Editing a nanobody against a plasmid stabilization system protein

The starting design was a 124-residue nanobody, set against a plasmid stabilization system protein, or possibly one domain of it, from a candidate-phylum bacterium.

Target sequence: MRESKSVEYSNQFTKQLKKASIKIKKAFLRRRQLFIQNPQHPLLKNHSLVGELAGLSSFNVTGDWRAVFKEEINKITFVALGTHSQLYR

Starting nanobody: QVQLVESGGGSVQAGGSLRLSCAASGSISSFLFMAWFRQAPGKGREGVAVINKSPHYADAVKGRFTISQDNAKNTLYLQMNSLKPEDTAMYYCAATKYLPLGGRLLRAESYQYWGQGTQVTVSS

Here is the predicted structure of the unmutated complex.
Amino acid sequence: MRESKSVEYSNQFTKQLKKASIKIKKAFLRRRQLFIQNPQHPLLKNHSLVGELAGLSSFNVTGDWRAVFKEEINKITFVALGTHSQLYR
Amino acid sequence: QVQLVESGGGSVQAGGSLRLSCAASGSISSFLFMAWFRQAPGKGREGVAVINKSPHYADAVKGRFTISQDNAKNTLYLQMNSLKPEDTAMYYCAATKYLPLGGRLLRAESYQYWGQGTQVTVSS
């Protein structure tokens, strides 16, 4: 059931969001809502990660900020938030 | 309180197979990544395989080893085929709840929880 999934947040994500600027917090909330409504919206650039990160996905928040999540049958878990270089270097 | 316990190690002739198991005391679905590492005498721990949904392997074991997990049995597995003497090592199960920055998931520093290990010995 793709459209009725619960949304959860890891401890890591929660700490990263708490430390983020108000601009990033607001941007994430807007992009999360967009993701819930239309996960394939072009602004999100939603895609599966590869290599060692296979099994995770990301979408764009704003600028070079990304939200990383794990998608399961009944659940989406946000696992990390950061800039592209913070997450993937 | 998380505990990881490996089993399935032993001695086998080159070309043989073994299947390692790692039983977890807590739900394995609570971990973001689980992995197998190995350590030969006098060497550091090296990453062998890591999994979330999809596996990723060190070059030395690609095509020979298969990592998998069974959430219902709360167990991580490593199927090791075509074993070579170079695979002789203590094998460790590891897990983490976080995404290490930089994505270095075959590095031991990325893991929070470790088992005590199970010995694999491959003779010529």

Every structure and binding verdict here came from prediction, and none from measurement. Residues are numbered sequentially along each chain, not by an antibody scheme.

All three binding loops reached the target. In CDR1, the binder's Leu32 and Phe33 rested on the target's Val79 and Leu56. In CDR2, Asn52, Lys53, Ser54 and His56 met the target's Lys70, Glu71 and a loop running through Gly51, Glu52, Ala54 and Gly55. In CDR3, Tyr98, Leu99, Gly102 and Leu105 reached the target's Gln12, Ala80, Leu87 and Glu52. Each candidate was made by replacing binder residues in the best design so far, called the reference, and was compared with it.

1. For the binder carrying p.Leu99Phe and p.Leu106Lys, predicted association was favored over the starting design. Leu99 had rested on the target's Ala80. Phe99 kept that contact and the backbone hydrogen bond to Gln12, and also reached Leu53, Leu56, Val68, Leu87 and Tyr88, a hydrophobic pocket well suited to an aromatic ring. Leu106 had only grazed the target's Glu52, whereas Lys106 formed a salt bridge with it. Either replacement could have helped, and both were carried forward.

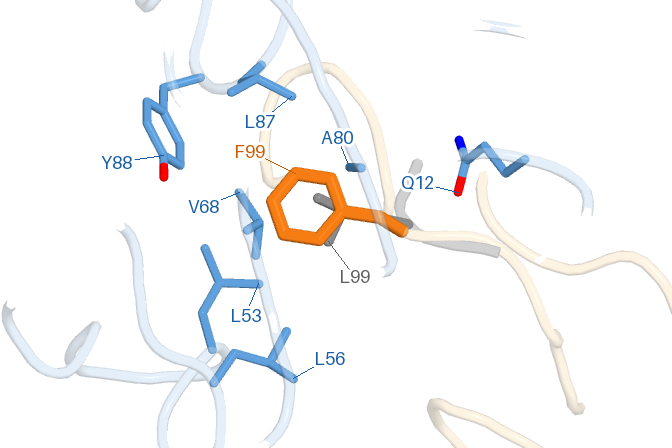
The p.Leu99Phe site with the target's Gln12, Leu53, Leu56, Val68, Ala80, Leu87 and Tyr88, showing the old side chain in gray, the new one in orange and target residues in blue. The close-ups each come from a single predicted structure, whose polar contacts are dashed; some don't hold up in repeat predictions, and the text doesn't count them.

2. The modelled outcome of p.Leu32Ile and p.Leu105Arg was a large loss. Ile32 added the target's Leu56 to its Val79 contact, but Arg105 hardly met Glu52, on which Leu105 had packed. Opposite charges did not ensure a salt bridge. The binder's Asn52 and His56 also lost hydrogen bonds to the target's backbone, suggesting a wider disturbance.

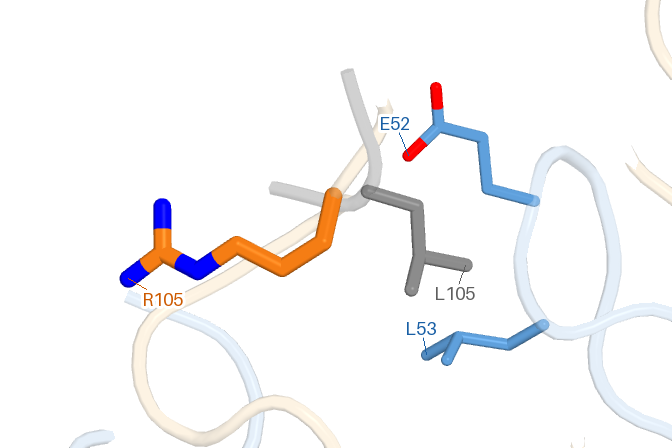
The p.Leu105Arg site beside the target's Glu52 and Leu53.

3. Together, p.Phe99Arg and p.Gly102Asp were predicted to be highly detrimental to binding. The candidate could not be placed reliably, so its contacts were unknown. Burying arginine in Phe99's hydrophobic pocket would probably be costly, and aspartate may have hindered the backbone hydrogen bond that Gly102 had made with the target's Leu87.

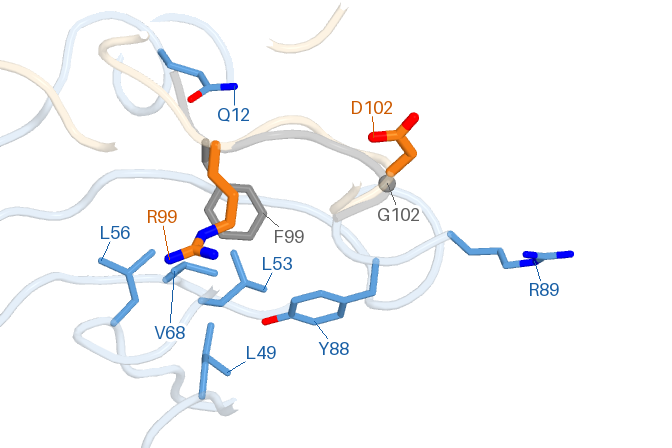
The p.Phe99Arg and p.Gly102Asp variant laid onto the earlier pose, with target residues including Leu53, Leu56, Val68 and Tyr88.

4. For p.Phe99Ile with p.Pro100Val, the computed verdict was strongly detrimental. Ile99 still hydrogen-bonded to the target's Gln12 but packed only on Leu53, suggesting that a hydrophobic side chain also needed the right size and shape. Position 100 shifted from the target's Leu53 to Arg89, and the binder's Gly102 lost its bond to Leu87, perhaps because proline had been shaping CDR3.

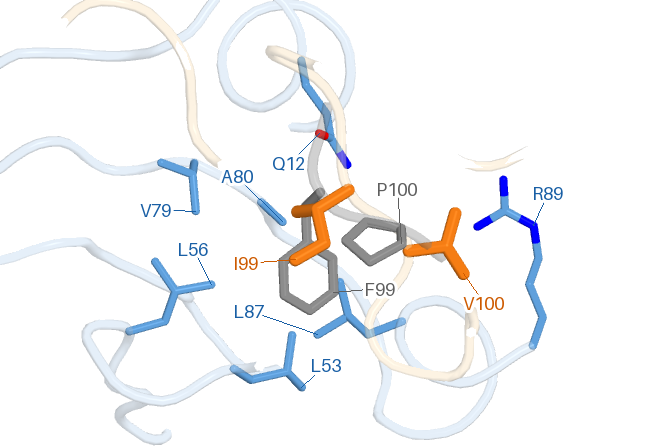
The p.Phe99Ile and p.Pro100Val sites among target residues including Gln12, Leu53, Leu87 and Arg89.

5. Next came p.Phe99Ile and p.Gly102Lys, which greatly worsened predicted binding. No dependable pose emerged. The pair removed the ring from the pocket and put a long, charged side chain where glycine had bonded to the target's Leu87, and either change might have unseated the loop.

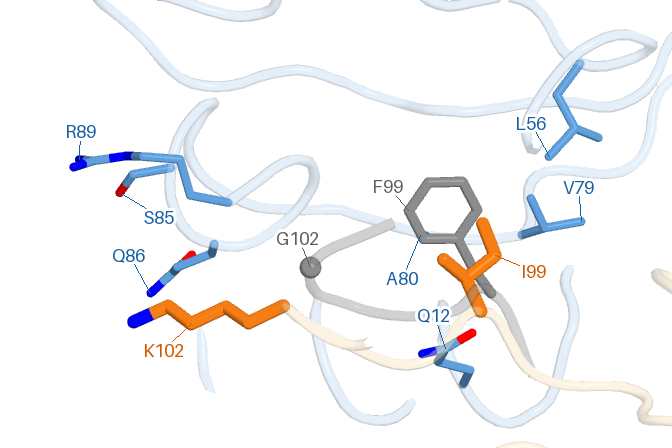
The p.Phe99Ile and p.Gly102Lys sites with target residues including Gln12, Ala80, Gln86 and Arg89.

6. Relative to the reference, p.Pro100Leu and p.Gly102Leu made the predicted interaction much weaker. The pose was uncertain even though Phe99 remained. Pro100 had lain against the target's Leu53, and Gly102 had bonded to Leu87. Proline restricts the backbone while glycine permits unusual turns, so two leucines may have changed how CDR3 folded.

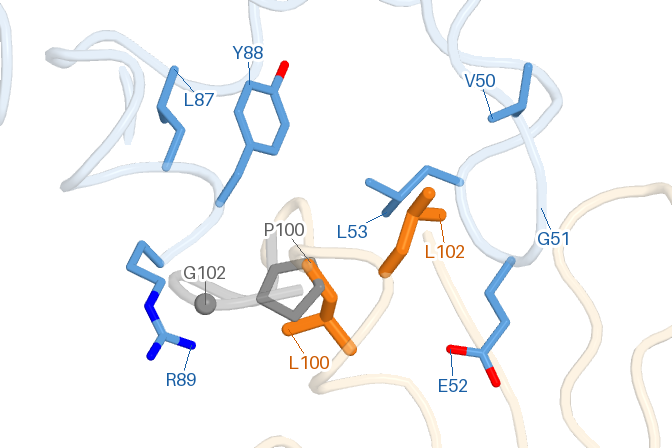
The p.Pro100Leu and p.Gly102Leu variant laid onto the earlier pose, near target residues including Leu53, Leu87, Tyr88 and Arg89.

7. With p.Tyr98Asp, modelled association was favored over the reference. Both tyrosine and aspartate packed against the target's Gln12, so the contacts did not explain the gain. Because the replacement came alone, it could take the credit, and Asp98 joined the reference.

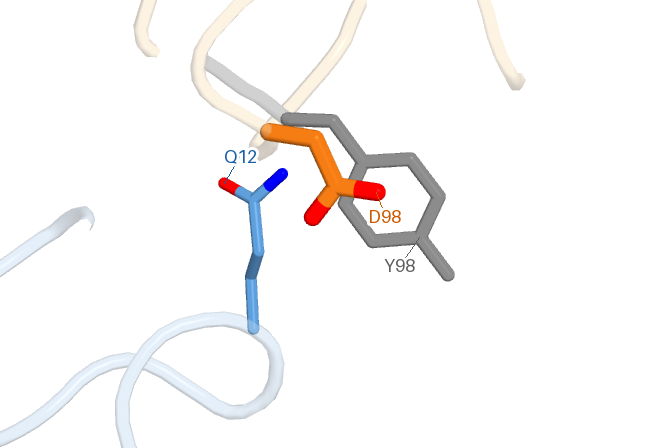
The p.Tyr98Asp site next to the target's Gln12.

8. The predicted result of p.Phe33Tyr and p.His56Arg was a loss. Phe33 had packed on the target's Leu53 and Leu56, but Tyr33 only brushed them, possibly because its hydroxyl suited that nonpolar surface poorly. Arg56 kept histidine's contacts with the target's Gly51 and Glu52, although the salt bridge from the binder's Lys106 disappeared.

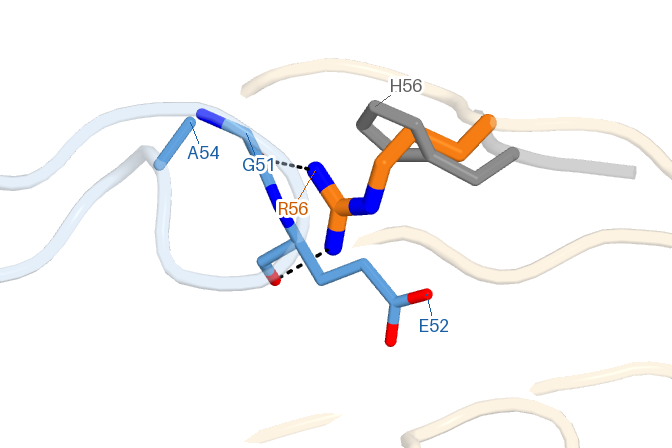
The p.His56Arg site with the target's Gly51, Glu52 and Ala54.

9. The pair p.His56Gln and p.Phe99Leu was expected to be detrimental to binding. Returning to leucine shrank the packing at position 99 to the target's Ala80 alone. Gln56 hydrogen-bonded to the backbone of the target's Glu52 instead of Gly51, and the binder's Phe33, Pro100 and Lys106 also lost contacts. An underfilled pocket was a plausible cause, though the replacements were not separated.

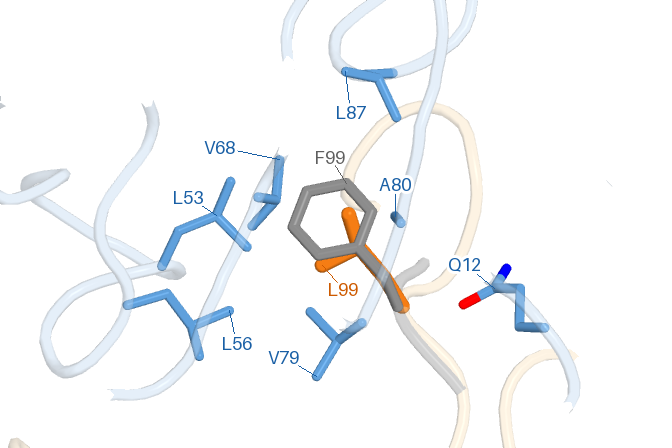
The p.Phe99Leu site with the target's Gln12, Leu53, Leu56, Val68, Val79, Ala80 and Leu87.

10. For p.Phe99Asn with p.Leu101Ile, the modelled verdict was severely detrimental. No trustworthy placement was found. Small, polar asparagine was probably a poor substitute for the ring in the hydrophobic pocket, and the branching of isoleucine may have altered a position that had packed on the target's Leu87.

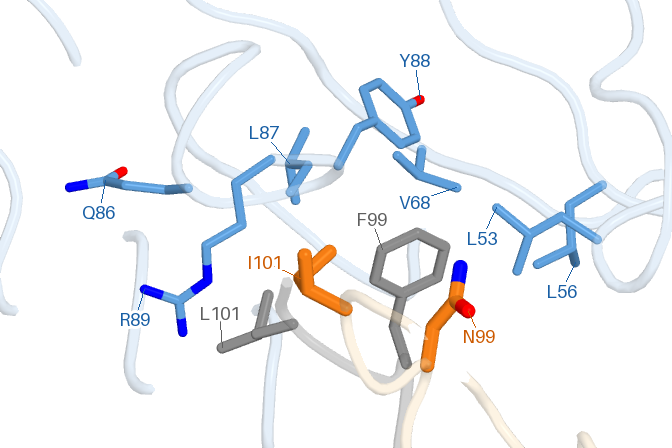
The p.Phe99Asn and p.Leu101Ile variant laid onto the earlier pose, with target residues including Leu53, Leu56, Val68 and Leu87.

11. Then came p.Val50Ile and p.Lys106Asp, which left predicted binding about where it was. The binder's Val50 had packed on the target's Glu52, which Ile50 scarcely reached, and Asp106 put a like charge beside Glu52 in place of the salt bridge. The contacts did not explain this tolerance, which suggested that the bridge was dispensable. Neither replacement was kept.

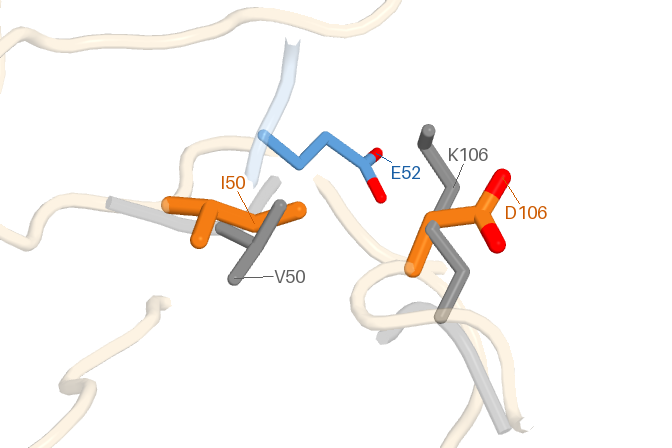
The p.Val50Ile and p.Lys106Asp sites around the target's Glu52.

12. Relative to the reference, p.Lys53Arg and p.Leu105Pro made the computed interaction stronger. Lys53 had touched the target's Gly55, while Arg53 covered Ala54 as well. Pro105 kept leucine's contact with the target's Glu52 and added Leu53. The binder's Gly103 gained a backbone hydrogen bond to Leu87 as Leu101 lost contact with it. Broader packing or a stiffer CDR3 may have helped, and both replacements were carried forward.

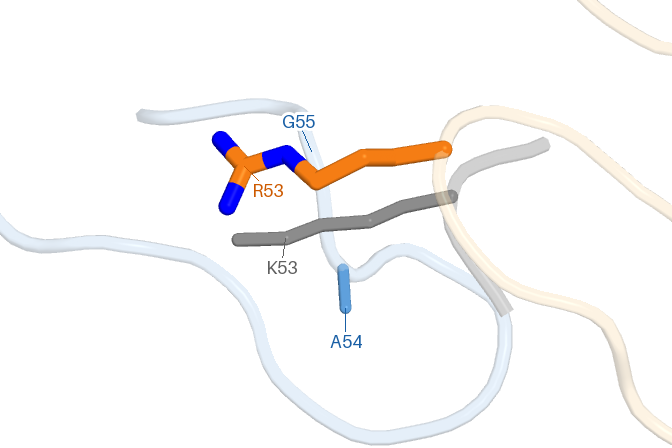
The p.Lys53Arg site against the target's Ala54 and Gly55.

13. For the binder carrying p.Leu32Ile and p.Pro105Tyr, predicted association was strongly disfavored. Ile32 kept the target's Val79 but lost Leu56. Tyr105 gained a hydrogen bond to the target's Glu52 but gave up Leu53. The binder's Phe33 also left Leu56, and its His56 left Gly51, so new polar contacts apparently failed to repay the lost ones. As in candidate 2, the effects of positions 32 and 105 could not be untangled.

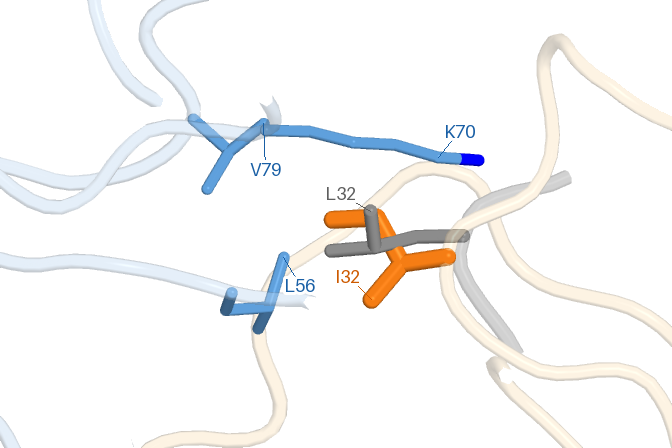
The p.Leu32Ile site with the target's Leu56, Lys70 and Val79.

14. The computed outcome of p.Asn52Arg was essentially no change. Arg52 kept asparagine's hydrogen bond to the backbone of the target's Ala54, added one to Gly55, and packed on Gly55 and Leu56. However, it sat near the target's positively charged Lys70, and the binder's Arg53 lost its contact with Gly55. Gains and costs may have cancelled, and Asn52 stayed.

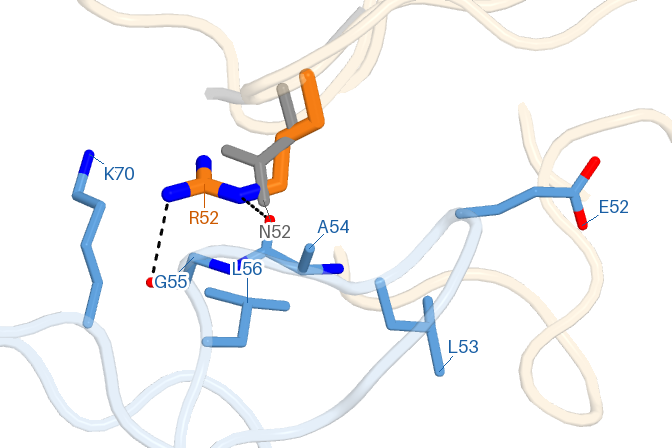
The p.Asn52Arg site with target residues including Ala54, Gly55, Leu56 and Lys70.

15. Together, p.Arg53Asn and p.Gly103Met were predicted to be detrimental. The shorter Asn53 lost arginine's packing on the target's Ala54 and only skimmed Gly55. Met103 made no lasting contact where glycine had bonded to the target's Leu87. New hydrogen bonds formed to the target's Lys70 and Gln86, but seemingly did not compensate, and those to Gly51 and Ala54 were lost.

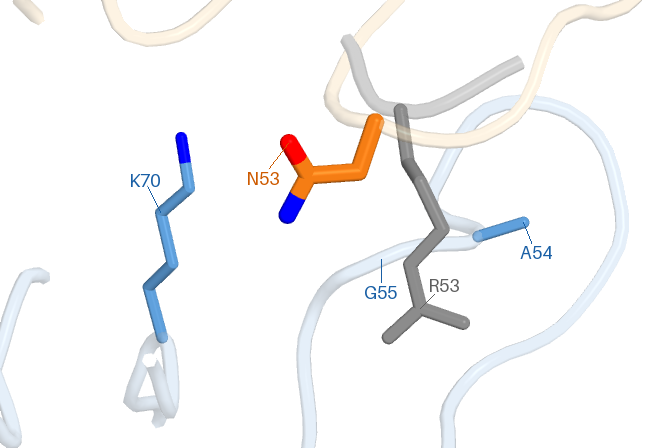
The p.Arg53Asn site near the target's Ala54, Gly55 and Lys70.

16. For p.Asp98Thr with p.Gly102Leu, the predicted verdict was detrimental. Thr98 packed on the target's Gln12 as aspartate had. Leu102 rested on Arg89, which glycine had only grazed, while the binder's Leu32 lost the target's Leu56. These modest shifts did not settle the cause, though the loss of charge or of backbone freedom might have mattered.

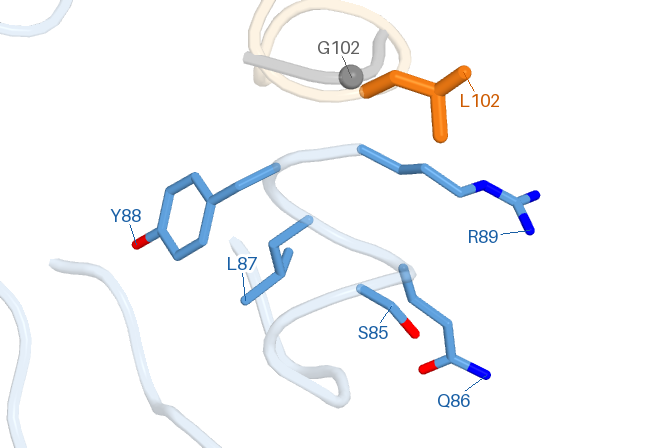
The p.Gly102Leu site beside the target's Ser85, Gln86, Leu87, Tyr88 and Arg89.

17. Next came p.Ser54Val and p.Lys106Pro, which sharply worsened modelled binding. Val54 packed on the target's Ala54, which serine had hardly reached. Pro106 still touched the target's Glu52 but made no salt bridge, and the binder's His56 lost its bond to Gly51. Since candidate 11 had tolerated losing the bridge, backbone strain from consecutive prolines, or valine disturbing CDR2, seemed likelier explanations.

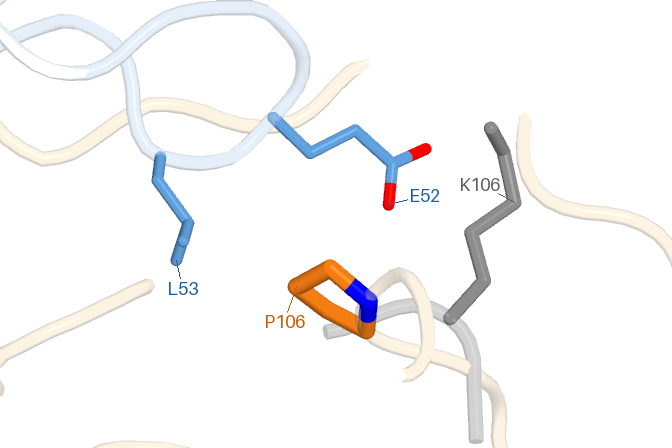
The p.Lys106Pro site with the target's Glu52 and Leu53.

The best design overall was candidate 12, carrying p.Lys53Arg, p.Tyr98Asp, p.Leu99Phe, p.Leu105Pro and p.Leu106Lys. It was predicted to bind far better than the start, and its interface was modelled with confidence.

Final nanobody: QVQLVESGGGSVQAGGSLRLSCAASGSISSFLFMAWFRQAPGKGREGVAVINRSPHYADAVKGRFTISQDNAKNTLYLQMNSLKPEDTAMYYCAATKDFPLGGRPKRAESYQYWGQGTQVTVSS

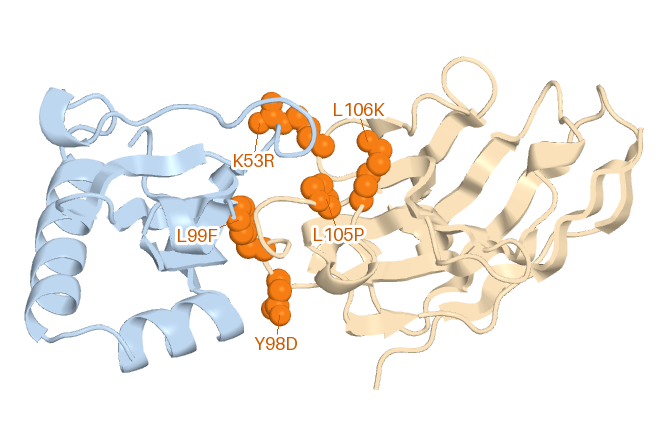
The whole final complex, with the target in pale blue, the binder in pale orange and the side chains that differ from the start as orange spheres.

Above all, the predictions favored phenylalanine at binder position 99, filling the pocket formed by the target's Leu53, Leu56, Val68, Ala80, Leu87 and Tyr88. Every candidate with a smaller, polar or charged residue there fared worse, although each carried a second replacement. Around it, they favored a CDR3 with prolines at 100 and 105 against the target's Leu53, glycines at 102 and 103 allowing a backbone bond to Leu87, and aspartate over tyrosine at 98 beside Gln12.

Elsewhere, the favored binder kept nonpolar Leu32 and Phe33 over the target's Val79, Leu56 and Leu53. Its long Arg53 lay along the target's Ala54 and Gly55, while its Asn52 and His56 hydrogen-bonded to that loop's backbone. Lys106 paired with the target's Glu52, though the charge appeared negotiable. The predictions argued against underfilling the pocket, adding side chains at the CDR3 glycines, and trading nonpolar packing for extra polar contacts.